# Designing an antibody against a RelE family toxin

The target is the RelE family toxin component of a toxin-antitoxin system from Paucilactobacillus hokkaidonensis.

Target sequence: MNRLEITVTNTFKRQLKRAIKSGKKRTDIQTIITILSNQSPIPAKYRDHILSGGNGDLHELHIHPDWLLIYSIDNSNLVLFLLETGSHSDLFG

Starting antibody Fv, with heavy (HC) and light (LC) chains each numbered sequentially: VH: EVQLQQSGPELVKPGASVKISCKASGYTFDLNEFNWVKQSHGKSLEWIGNIAAYNNRTSYNQKFKGKATLTVDKSSTTAYMELRSLTSEDSAVYYCTRAHLPEGGKDYWGQGTTLTVSS VL: DIVMTQSHKFMSTSVGDRVSITCKASQDIENDLAWYQQKPGQSPKLLIYSASKRYTGVPDRFTGSGSGTDFTFTISSVQAEDLAVYYCQQSYSEVYTFGGGTKLEIK

Folding the sequences together gives this model.
């Protein structure tokens, strides 16, 4: 299985810093990034799903019940896009 | 090869509006954010705002709120900036650029669009 | 807005010299700083991101350092082709800002 290159938005970088400052653990999101970049099966506890009502290529994954990761995979170029992270209210509120 | 191709030079009268386009090719448009930057002759770069193509979320420099409107058209993979109520102070080169950290990605800038506002 | 100050608008140097360009932020921006090179008639090109990381393909002579509020961009051995304006830019806030630019002239 090919490993994906990771790219992040400036938005994601700022949102991640905010989450870490609020006490979220960097190791928790790193575990998920590793699973995604290796294209490993995603454990069911993360409740990965395609975002309804939006772009069909976007995924929402629950690092914790109210800590979300918005990502997409470009299979043609083998790139993992980390787009946004934060609570439901941060991302959708 | 990823490219950002901007629309050509504009010569307009004060009070008019203009819409500058930024056509993206060679990468996944929907997954990107785009910045717009102003450079007046002989002056520094000014960030105008940002638009995320996947959800149309925008952020604007307060100086440009009411002046600039950013949009995207996913079907044509084109980002747009509309500038309204033009004055001579709006004469500048305007750039679109991809708003991503370059780790795993690449830095891309359009060639620039020269806007001249003249009586 | 976070104000980015480059104290020198112009710097004159010779091929082979070491030159350093400074940038000060009006508040702590951690390492969220980039350095851009703009040659005459061209779009800006990224050289350094995250304060100290060299963008792909950028020669080793270009380095960046600093964190917090004080940042330095260094060319260890200036080449004739380095004639350009150099800008710092912060991405710490949602409102990005650039320094005023430093024009490097090569004797």
């Amino acid at each position: 299985m090919n490993r994906l290159e990771i790219t992040v938005t400036n938005t994601f970088k700022r949102q991640l810093k905010r989450a870490i400052k609020s006490g979220k653990k960097r190791t928790d999101i790193q575990t998920i990034i590793t699973i995604l970049s290796n294209q490993s099966p995603i454990p069911a506890k993360y409740r990965d799903h395609i975002l309804s009502g939006g772009n069909g290529d976007l995924h929402e994954l629950h690092i914790h019940p109210d800590w979300l990761l918005i990502y997409s995979i470009d299979n043609s170029n083998l790139v993992l896009f980390l787009l946004e992270t934060g609570s439901h209210s941060d991302l959708f509120g | 090869e990823v490219q950002l191709q901007q629309s050509g030079p504009e010569l307009v009268k004060p009070g008019a509006s203009v819409k500058i386009s930024c056509k993206a090719s060679g990468y996944t448009f929907d997954l990107n954010e785009f910045n717009w930057v102003k450079q007046s002759h002989g002056k520094s770069l000014e960030w105008i705002g940002n638009i995320a193509a996947y959800n149309n979320r925008t952020s604007y420099n307060q100086k440009f709120k009411g002046k600039a409107t950013l949009t995207v058209d996913k079907s044509s993979t084109t980002a747009y900036m509309e500038l309204r109520s033009l004055t001579s102070e709006d004469s500048a080169v305007y750039y679109c650029t991809r708003a991503h950290l370059p780790e795993g990605g690449k830095d891309y800038w359009g060639q620039g669009t020269t806007l001249t506002v003249s009586s | 807005d976070i104000v980015m100050t480059q104290s020198h608008k112009f710097m004159s140097t010779s091929v082979g010299d070491r030159v350093s360009i400074t940038c000060k932020a009006s508040q702590d921006i951690e390492n969220d700083l980039a350095w851009y090179q703009q040659k005459p008639g061209q779009s800006p090109k990224l050289l350094i991101y995250s304060a100290s990381k060299r963008y792909t393909g950028v020669p080793d002579r270009f380095t960046g350092s600093g964190s917090g509020t004080d940042f330095t961009f260094t060319i260890s051995s200036v080449q004739a082709e380095d004639l350009a304006v150099y800008y710092c830019q912060q991405s710490y806030s949602e409102v990005y800002t650039f320094g005023g630019g430093t024009k490097l002239e090569i004797k």

Every structure and binding effect here is a computer prediction, not a measurement.

## The CDR3 loops and HC CDR2

Step 1. What happens with HC Leu101Ile and LC Ser91Asp? In the starting design, our first parent, the leucine rests against target Val8 and Asn10, while the serine grazes Asn10 and Arg14. (Residues without a chain label are the target's.)

Result: Predicted affinity holds steady, and the parent stays. HC Ile101 lies against Thr7 and Val8, and LC Asp91 forms a salt bridge with Lys13, without net benefit.

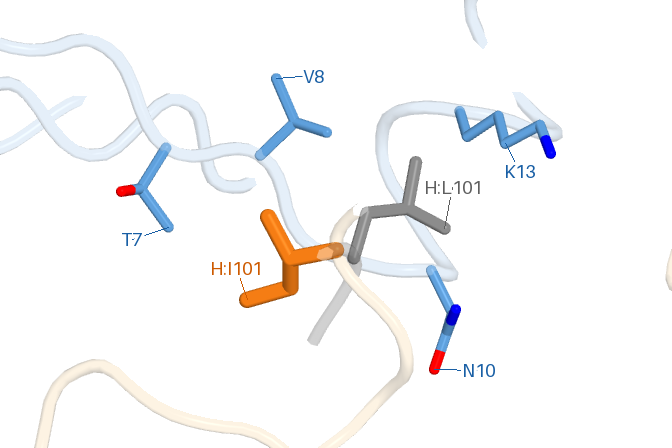
HC Leu101Ile near Thr7, Val8, Asn10 and Lys13, with the old side chain gray, the new one orange and target residues blue. These views use one predicted model apiece and draw its polar contacts as dashes; the text counts only contacts that most of the models share.

Step 2. How do HC Ala52Leu and HC Ala99Met fare? The first alanine has no steady target contact, and the second only brushes Asn10.

Result: The pair comes out far ahead in the prediction and becomes the parent. HC Leu52 nestles against Thr9, Thr11 and Glu84, while HC Met99 makes no lasting contact. The pose shifts: HC Glu33 gains hydrogen bonds to the backbone of Asn10 and Thr11, and LC Glu30 loses its salt bridges to Lys17 and Lys21. Leucine plausibly fills space that alanine leaves empty, though this step cannot separate the mutations.

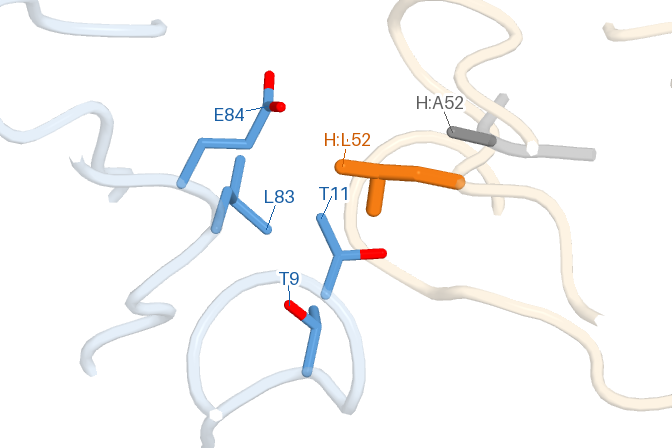
HC Ala52Leu with Thr9, Thr11, Leu83 and Glu84.

## HC CDR3 and CDR1

Step 3. What about HC Leu101Asp with HC Glu103Val? The leucine now lies along Val8, Thr9 and Asn10, and the glutamate touches Val8.

Result: The modelled interaction is about as strong as before, so neither is kept. HC Asp101 hydrogen-bonds to Thr7 and still touches Val8, and HC Val103 meets Ile6. Polar contact may be compensating for lost nonpolar surface.

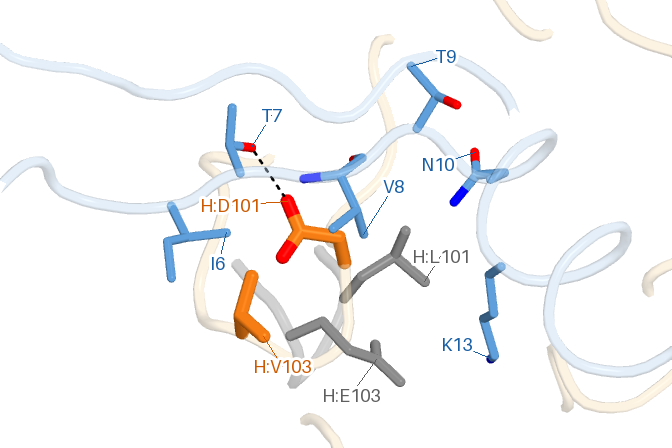
HC Leu101Asp and Glu103Val beside Ile6, Thr7, Val8, Thr9, Asn10 and Lys13.

Step 4. And if HC Leu101Asp comes with HC Glu103Ser, replacing the same two neighbors of Val8?

Result: Again the prediction hardly moves, and the parent stands. HC Asp101 touches Val8 without the Thr7 bond, and HC Ser103 only skims Ile6 to Val8. Neither original side chain appears essential.

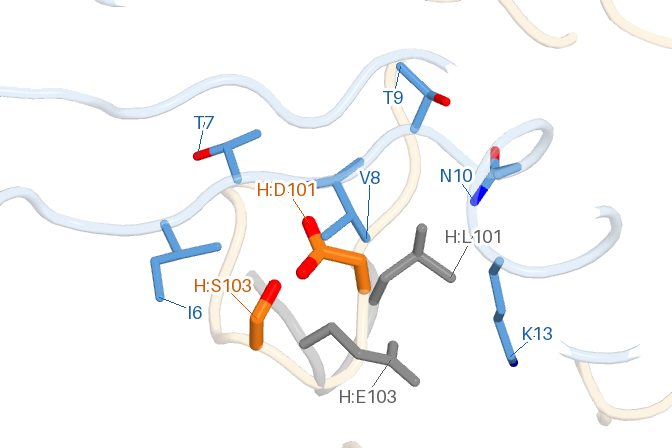
HC Leu101Asp and Glu103Ser beside Ile6, Thr7, Val8, Thr9, Asn10 and Lys13.

Step 5. What do HC Leu31Ile and HC Leu101Ser do? HC Leu31 sits against Ser72 and Phe81, and HC Leu101 against Val8 to Asn10.

Result: The variant draws level in the prediction and is set aside. HC Ile31 keeps Phe81 and trades Ser72 for Leu83, and HC Tyr27 also reaches Phe81. HC Ser101 makes only glancing contact, suggesting that this position needs little bulk.

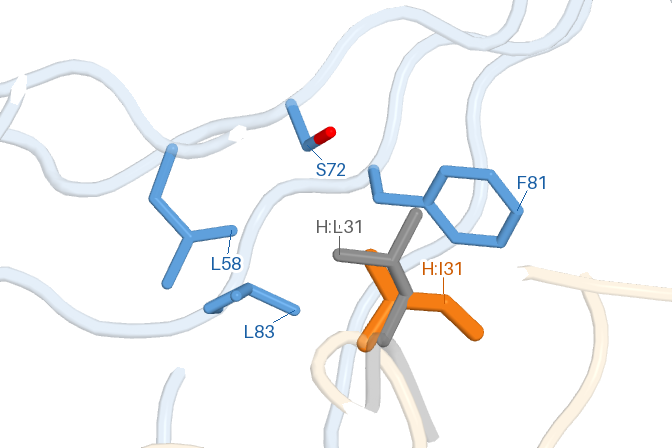
HC Leu31Ile with Leu58, Ser72, Phe81 and Leu83.

Step 6. How does HC Leu31Val with HC Glu33Phe compare? The leucine touches Ser72 and Phe81. The glutamate lies against Thr9 and Asn10, hydrogen-bonding to the backbone of Asn10 and Thr11 and to the Thr11 side chain.

Result: Predicted affinity falls sharply, and both are dropped. In a shifted pose, HC Val31 retains only Phe81, HC Phe33 leans on Thr7 and Thr9, and LC Glu94 loses its salt bridge to Arg18. A phenyl ring cannot replace the carboxylate's hydrogen bonds, which is the likelier problem, although the smaller valine may contribute.

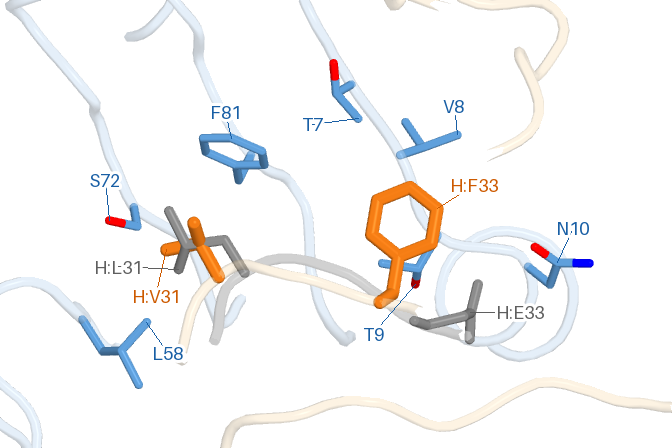
HC Glu33Phe and Leu31Val with Thr7, Val8, Thr9, Asn10, Leu58, Ser72 and Phe81.

## LC CDR3 and the helix around Arg14

Step 7. What follows from HC Ser59Lys and LC Tyr92His? The serine grazes Arg14, and the tyrosine's backbone hydrogen-bonds to Lys17.

Result: This variant comes out behind in the prediction and is discarded. HC Lys59 finds no steady partner, and LC His92 just brushes Arg14 and Lys17. The pose moves, costing HC Glu33 its hold on Thr9 and Asn10, which may explain the decline.

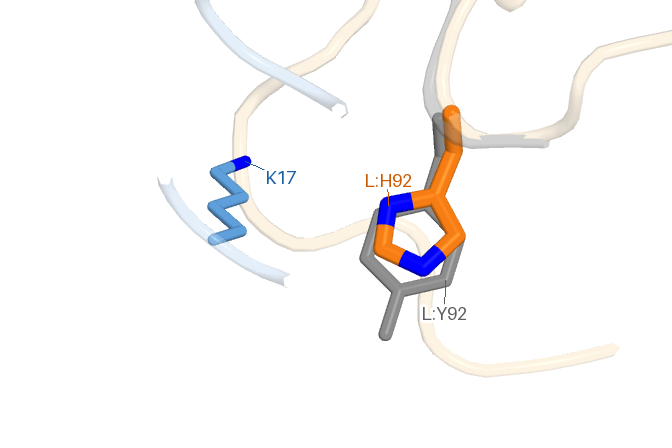
LC Tyr92His near Lys17, with the old binder laid onto the new pose.

Step 8. Where do HC Leu101Ser and LC Glu94Asp lead? The leucine covers Val8 to Asn10, while the glutamate touches Arg14 and forms a salt bridge with Arg18.

Result: Little changes in predicted affinity, and the parent remains. LC Asp94 preserves both interactions, so either acid seems to serve. HC Ser101 hardly reaches Val8.

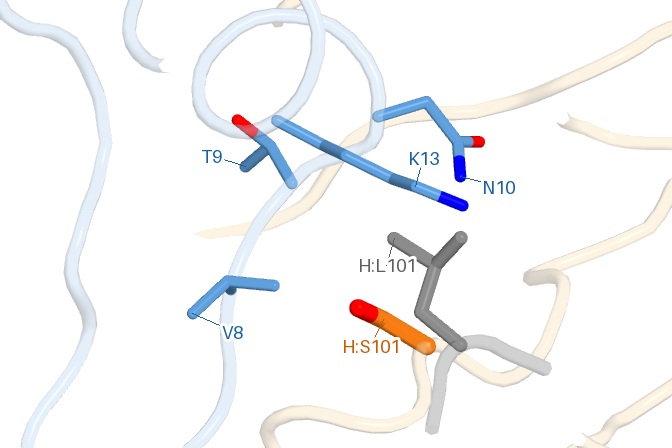
HC Leu101Ser beside Val8, Thr9, Asn10 and Lys13.

## The HC loops around Thr9 to Thr11

Step 9. What is the effect of HC Glu33Asp and HC Arg57Lys? The glutamate holds Thr9 to Thr11. The arginine touches Glu84 and Leu91, with a salt bridge to the former and a hydrogen bond to the latter's backbone.

Result: The modelled interaction gets stronger, giving a new parent. HC Asp33 keeps the glutamate's contacts, HC Lys57 keeps the salt bridge and backbone bond, and HC Asn50 gains a hydrogen bond to Thr11. Shorter side chains may fit more snugly here, but neither mutation can take sole credit.

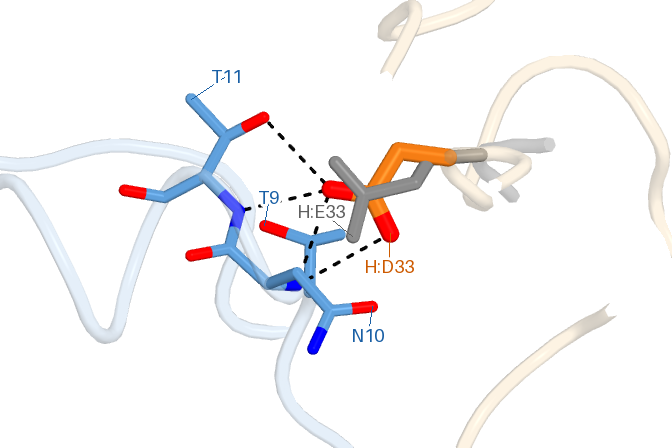
HC Glu33Asp with Thr9, Asn10 and Thr11.

Step 10. What if HC Asp33Glu and HC Leu52Ala restore the starting residues? The aspartate bonds to Asn10 and Thr11, and the leucine touches Thr9, Thr11 and Glu84.

Result: The variant lands far behind in the prediction, so the parent stays. HC Ala52 loses steady contact, and HC Glu33 keeps the backbone bonds but misses the Thr11 side chain. HC Asn50 loses its bonds to Thr11 and Arg14, and HC Asn55 its bond to Glu84. Since glutamate served in the previous parent, the missing leucine is probably the larger cost.

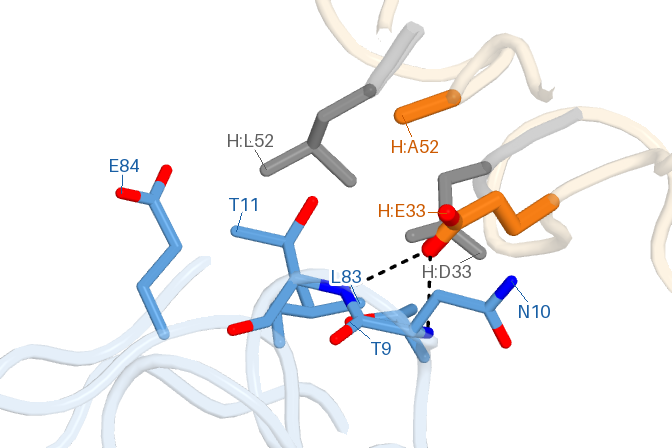
HC Asp33Glu and Leu52Ala with Thr9, Asn10, Thr11, Leu83 and Glu84.

Step 11. How do HC Tyr27Leu and HC Leu101Asp perform together? The tyrosine has no steady target contact, and the leucine touches Val8, Asn10 and Lys13.

Result: Predicted affinity rises, and both mutations are carried forward. HC Asp101 hydrogen-bonds to Thr7 and touches Val8, the HC His100 backbone bonds to Asn10, and HC Glu103 moves from Val8 to Ile6. LC Tyr92 loses its Lys17 bond, and HC Leu27 makes no steady contact. Similar gains brought no advantage in step 3, so contacts alone do not explain this improvement.

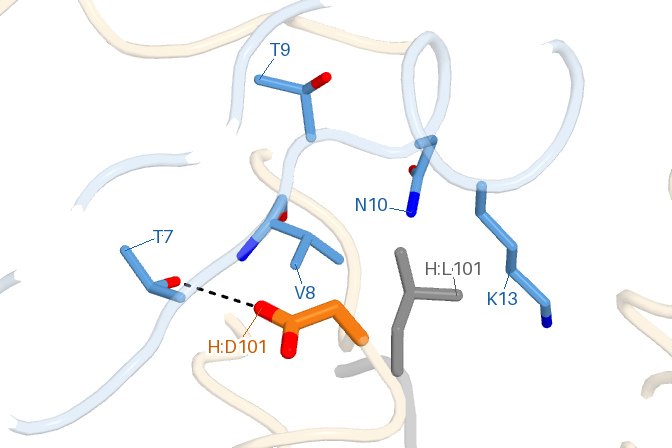
HC Leu101Asp beside Thr7, Val8, Thr9, Asn10 and Lys13.

Step 12. What comes of HC Asp33Arg with HC Asn50Gly? The aspartate grips Thr9 to Thr11, and the asparagine hydrogen-bonds to Thr11 and Arg14.

Result: The modelled interaction gets much weaker, and the pair is rejected. HC Arg33 only grazes Thr11, HC Gly50 has no steady contact, and the shifted pose pulls HC Leu52 off Thr9 and Thr11. Backbone NH groups need an acceptor, which arginine's side chain cannot supply, and glycine has no side chain to bond with. Both likely hurt.

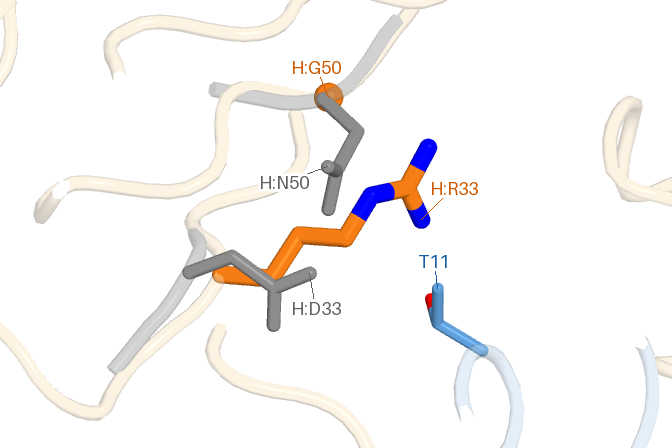
HC Asp33Arg and Asn50Gly near Thr11, with the old binder laid onto the new pose.

Step 13. What about HC Asp33Leu and HC Leu52Ser? Both original residues touch Thr9 and Thr11, with the aspartate also bonding to Asn10 and the leucine reaching Glu84.

Result: Predicted affinity falls steeply, leaving the parent in place. The variant cannot be placed reliably on the target, so its contacts are unknown. It presumably suffers from putting a nonpolar group where hydrogen bonds are needed, and a small polar one where bulk helps.

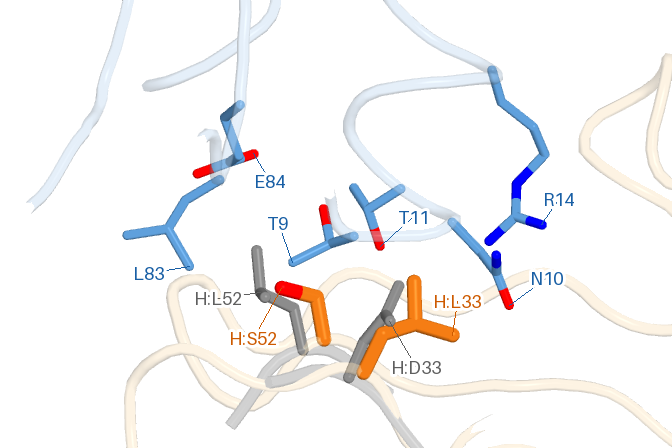
HC Asp33Leu and Leu52Ser, laid onto the parent's pose, with Thr9, Asn10, Thr11, Arg14, Leu83 and Glu84.

## The CDR3 loops around Asn10

Step 14. How do HC Ser59Lys and LC Tyr96Gln fare? The serine lightly touches Arg14, and the tyrosine rests against Asn10.

Result: The prediction is essentially unchanged, as is the parent. HC Lys59 lies against Arg14, while LC Gln96 only brushes Asn10. The lysine's apparent tolerance here hints that LC His92 was the trouble in step 7, though the parents differ.

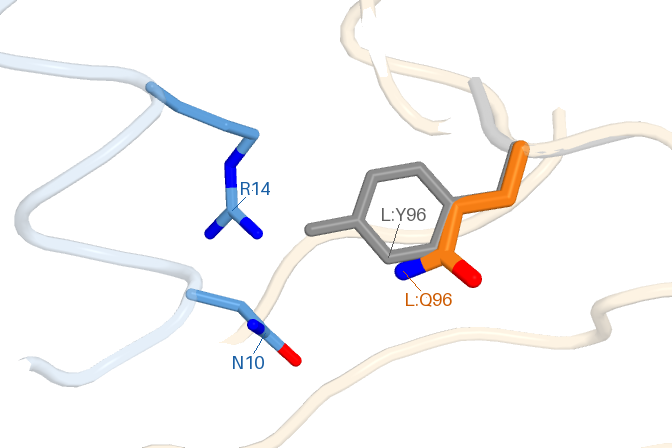
LC Tyr96Gln with Asn10 and Arg14.

Step 15. What do HC Asp101Glu and LC Tyr92Phe bring? The aspartate bonds to Thr7 and touches Val8, and the tyrosine now just grazes Lys17.

Result: Variant and parent are about even in the prediction, so neither mutation is kept. HC Glu101 bonds to Asn10 and forms a salt bridge with Lys13, and the LC Phe92 backbone bonds to Lys17. Losing the Thr7 bonds and the HC His100 bond to Asn10 may offset these gains.

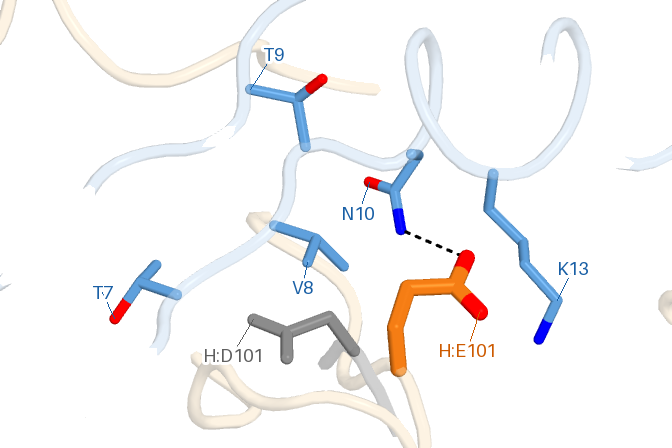
HC Asp101Glu beside Thr7, Val8, Thr9, Asn10 and Lys13.

## What the target wants

The best design comes from step 11 and carries HC Tyr27Leu, Glu33Asp, Ala52Leu, Arg57Lys, Ala99Met and Leu101Asp. It comes out far ahead of the start in the prediction, with a confidently modelled interface.

Final sequence: VH: EVQLQQSGPELVKPGASVKISCKASGLTFDLNDFNWVKQSHGKSLEWIGNILAYNNKTSYNQKFKGKATLTVDKSSTTAYMELRSLTSEDSAVYYCTRMHDPEGGKDYWGQGTTLTVSS VL: DIVMTQSHKFMSTSVGDRVSITCKASQDIENDLAWYQQKPGQSPKLLIYSASKRYTGVPDRFTGSGSGTDFTFTISSVQAEDLAVYYCQQSYSEVYTFGGGTKLEIK

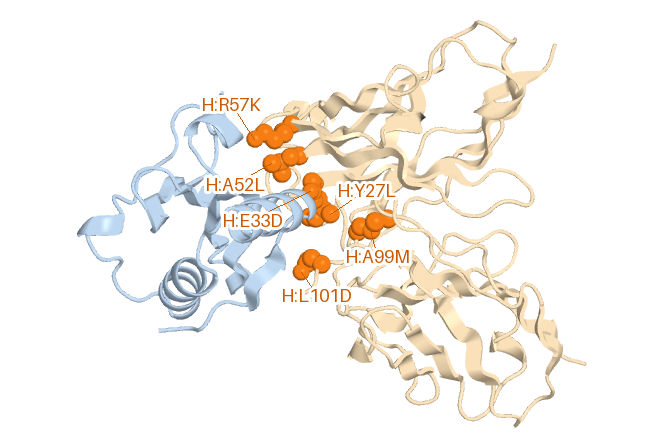
The final complex, with the target pale blue, the binder pale orange and side chains that differ from the start as orange spheres.

The predictions favor a firm hold on Thr9 to Thr11: an acid at HC 33, perhaps best aspartate, to accept backbone hydrogen bonds, leucine at HC 52 for nonpolar bulk, and HC Asn50 bonding to Thr11 and Arg14. Nearby, the model pairs Glu84 with a positive side chain at HC 57 and hydrogen bonds from HC Tyr54 and Asn55, while Phe81 and Leu83 suit leucine or isoleucine at HC 31.

The target's basic helix meets acids, with LC Asp32 facing Lys13 and Lys17 and either acid at LC 94 facing Arg18. HC 101 and 103 appear permissive, and new salt bridges to Lys13 bring no net predicted gain.

The predictions argue most strongly against nonpolar or positive residues at HC 33, small ones at HC 52, and removing the HC Asn50 side chain, though each was tested only alongside another mutation.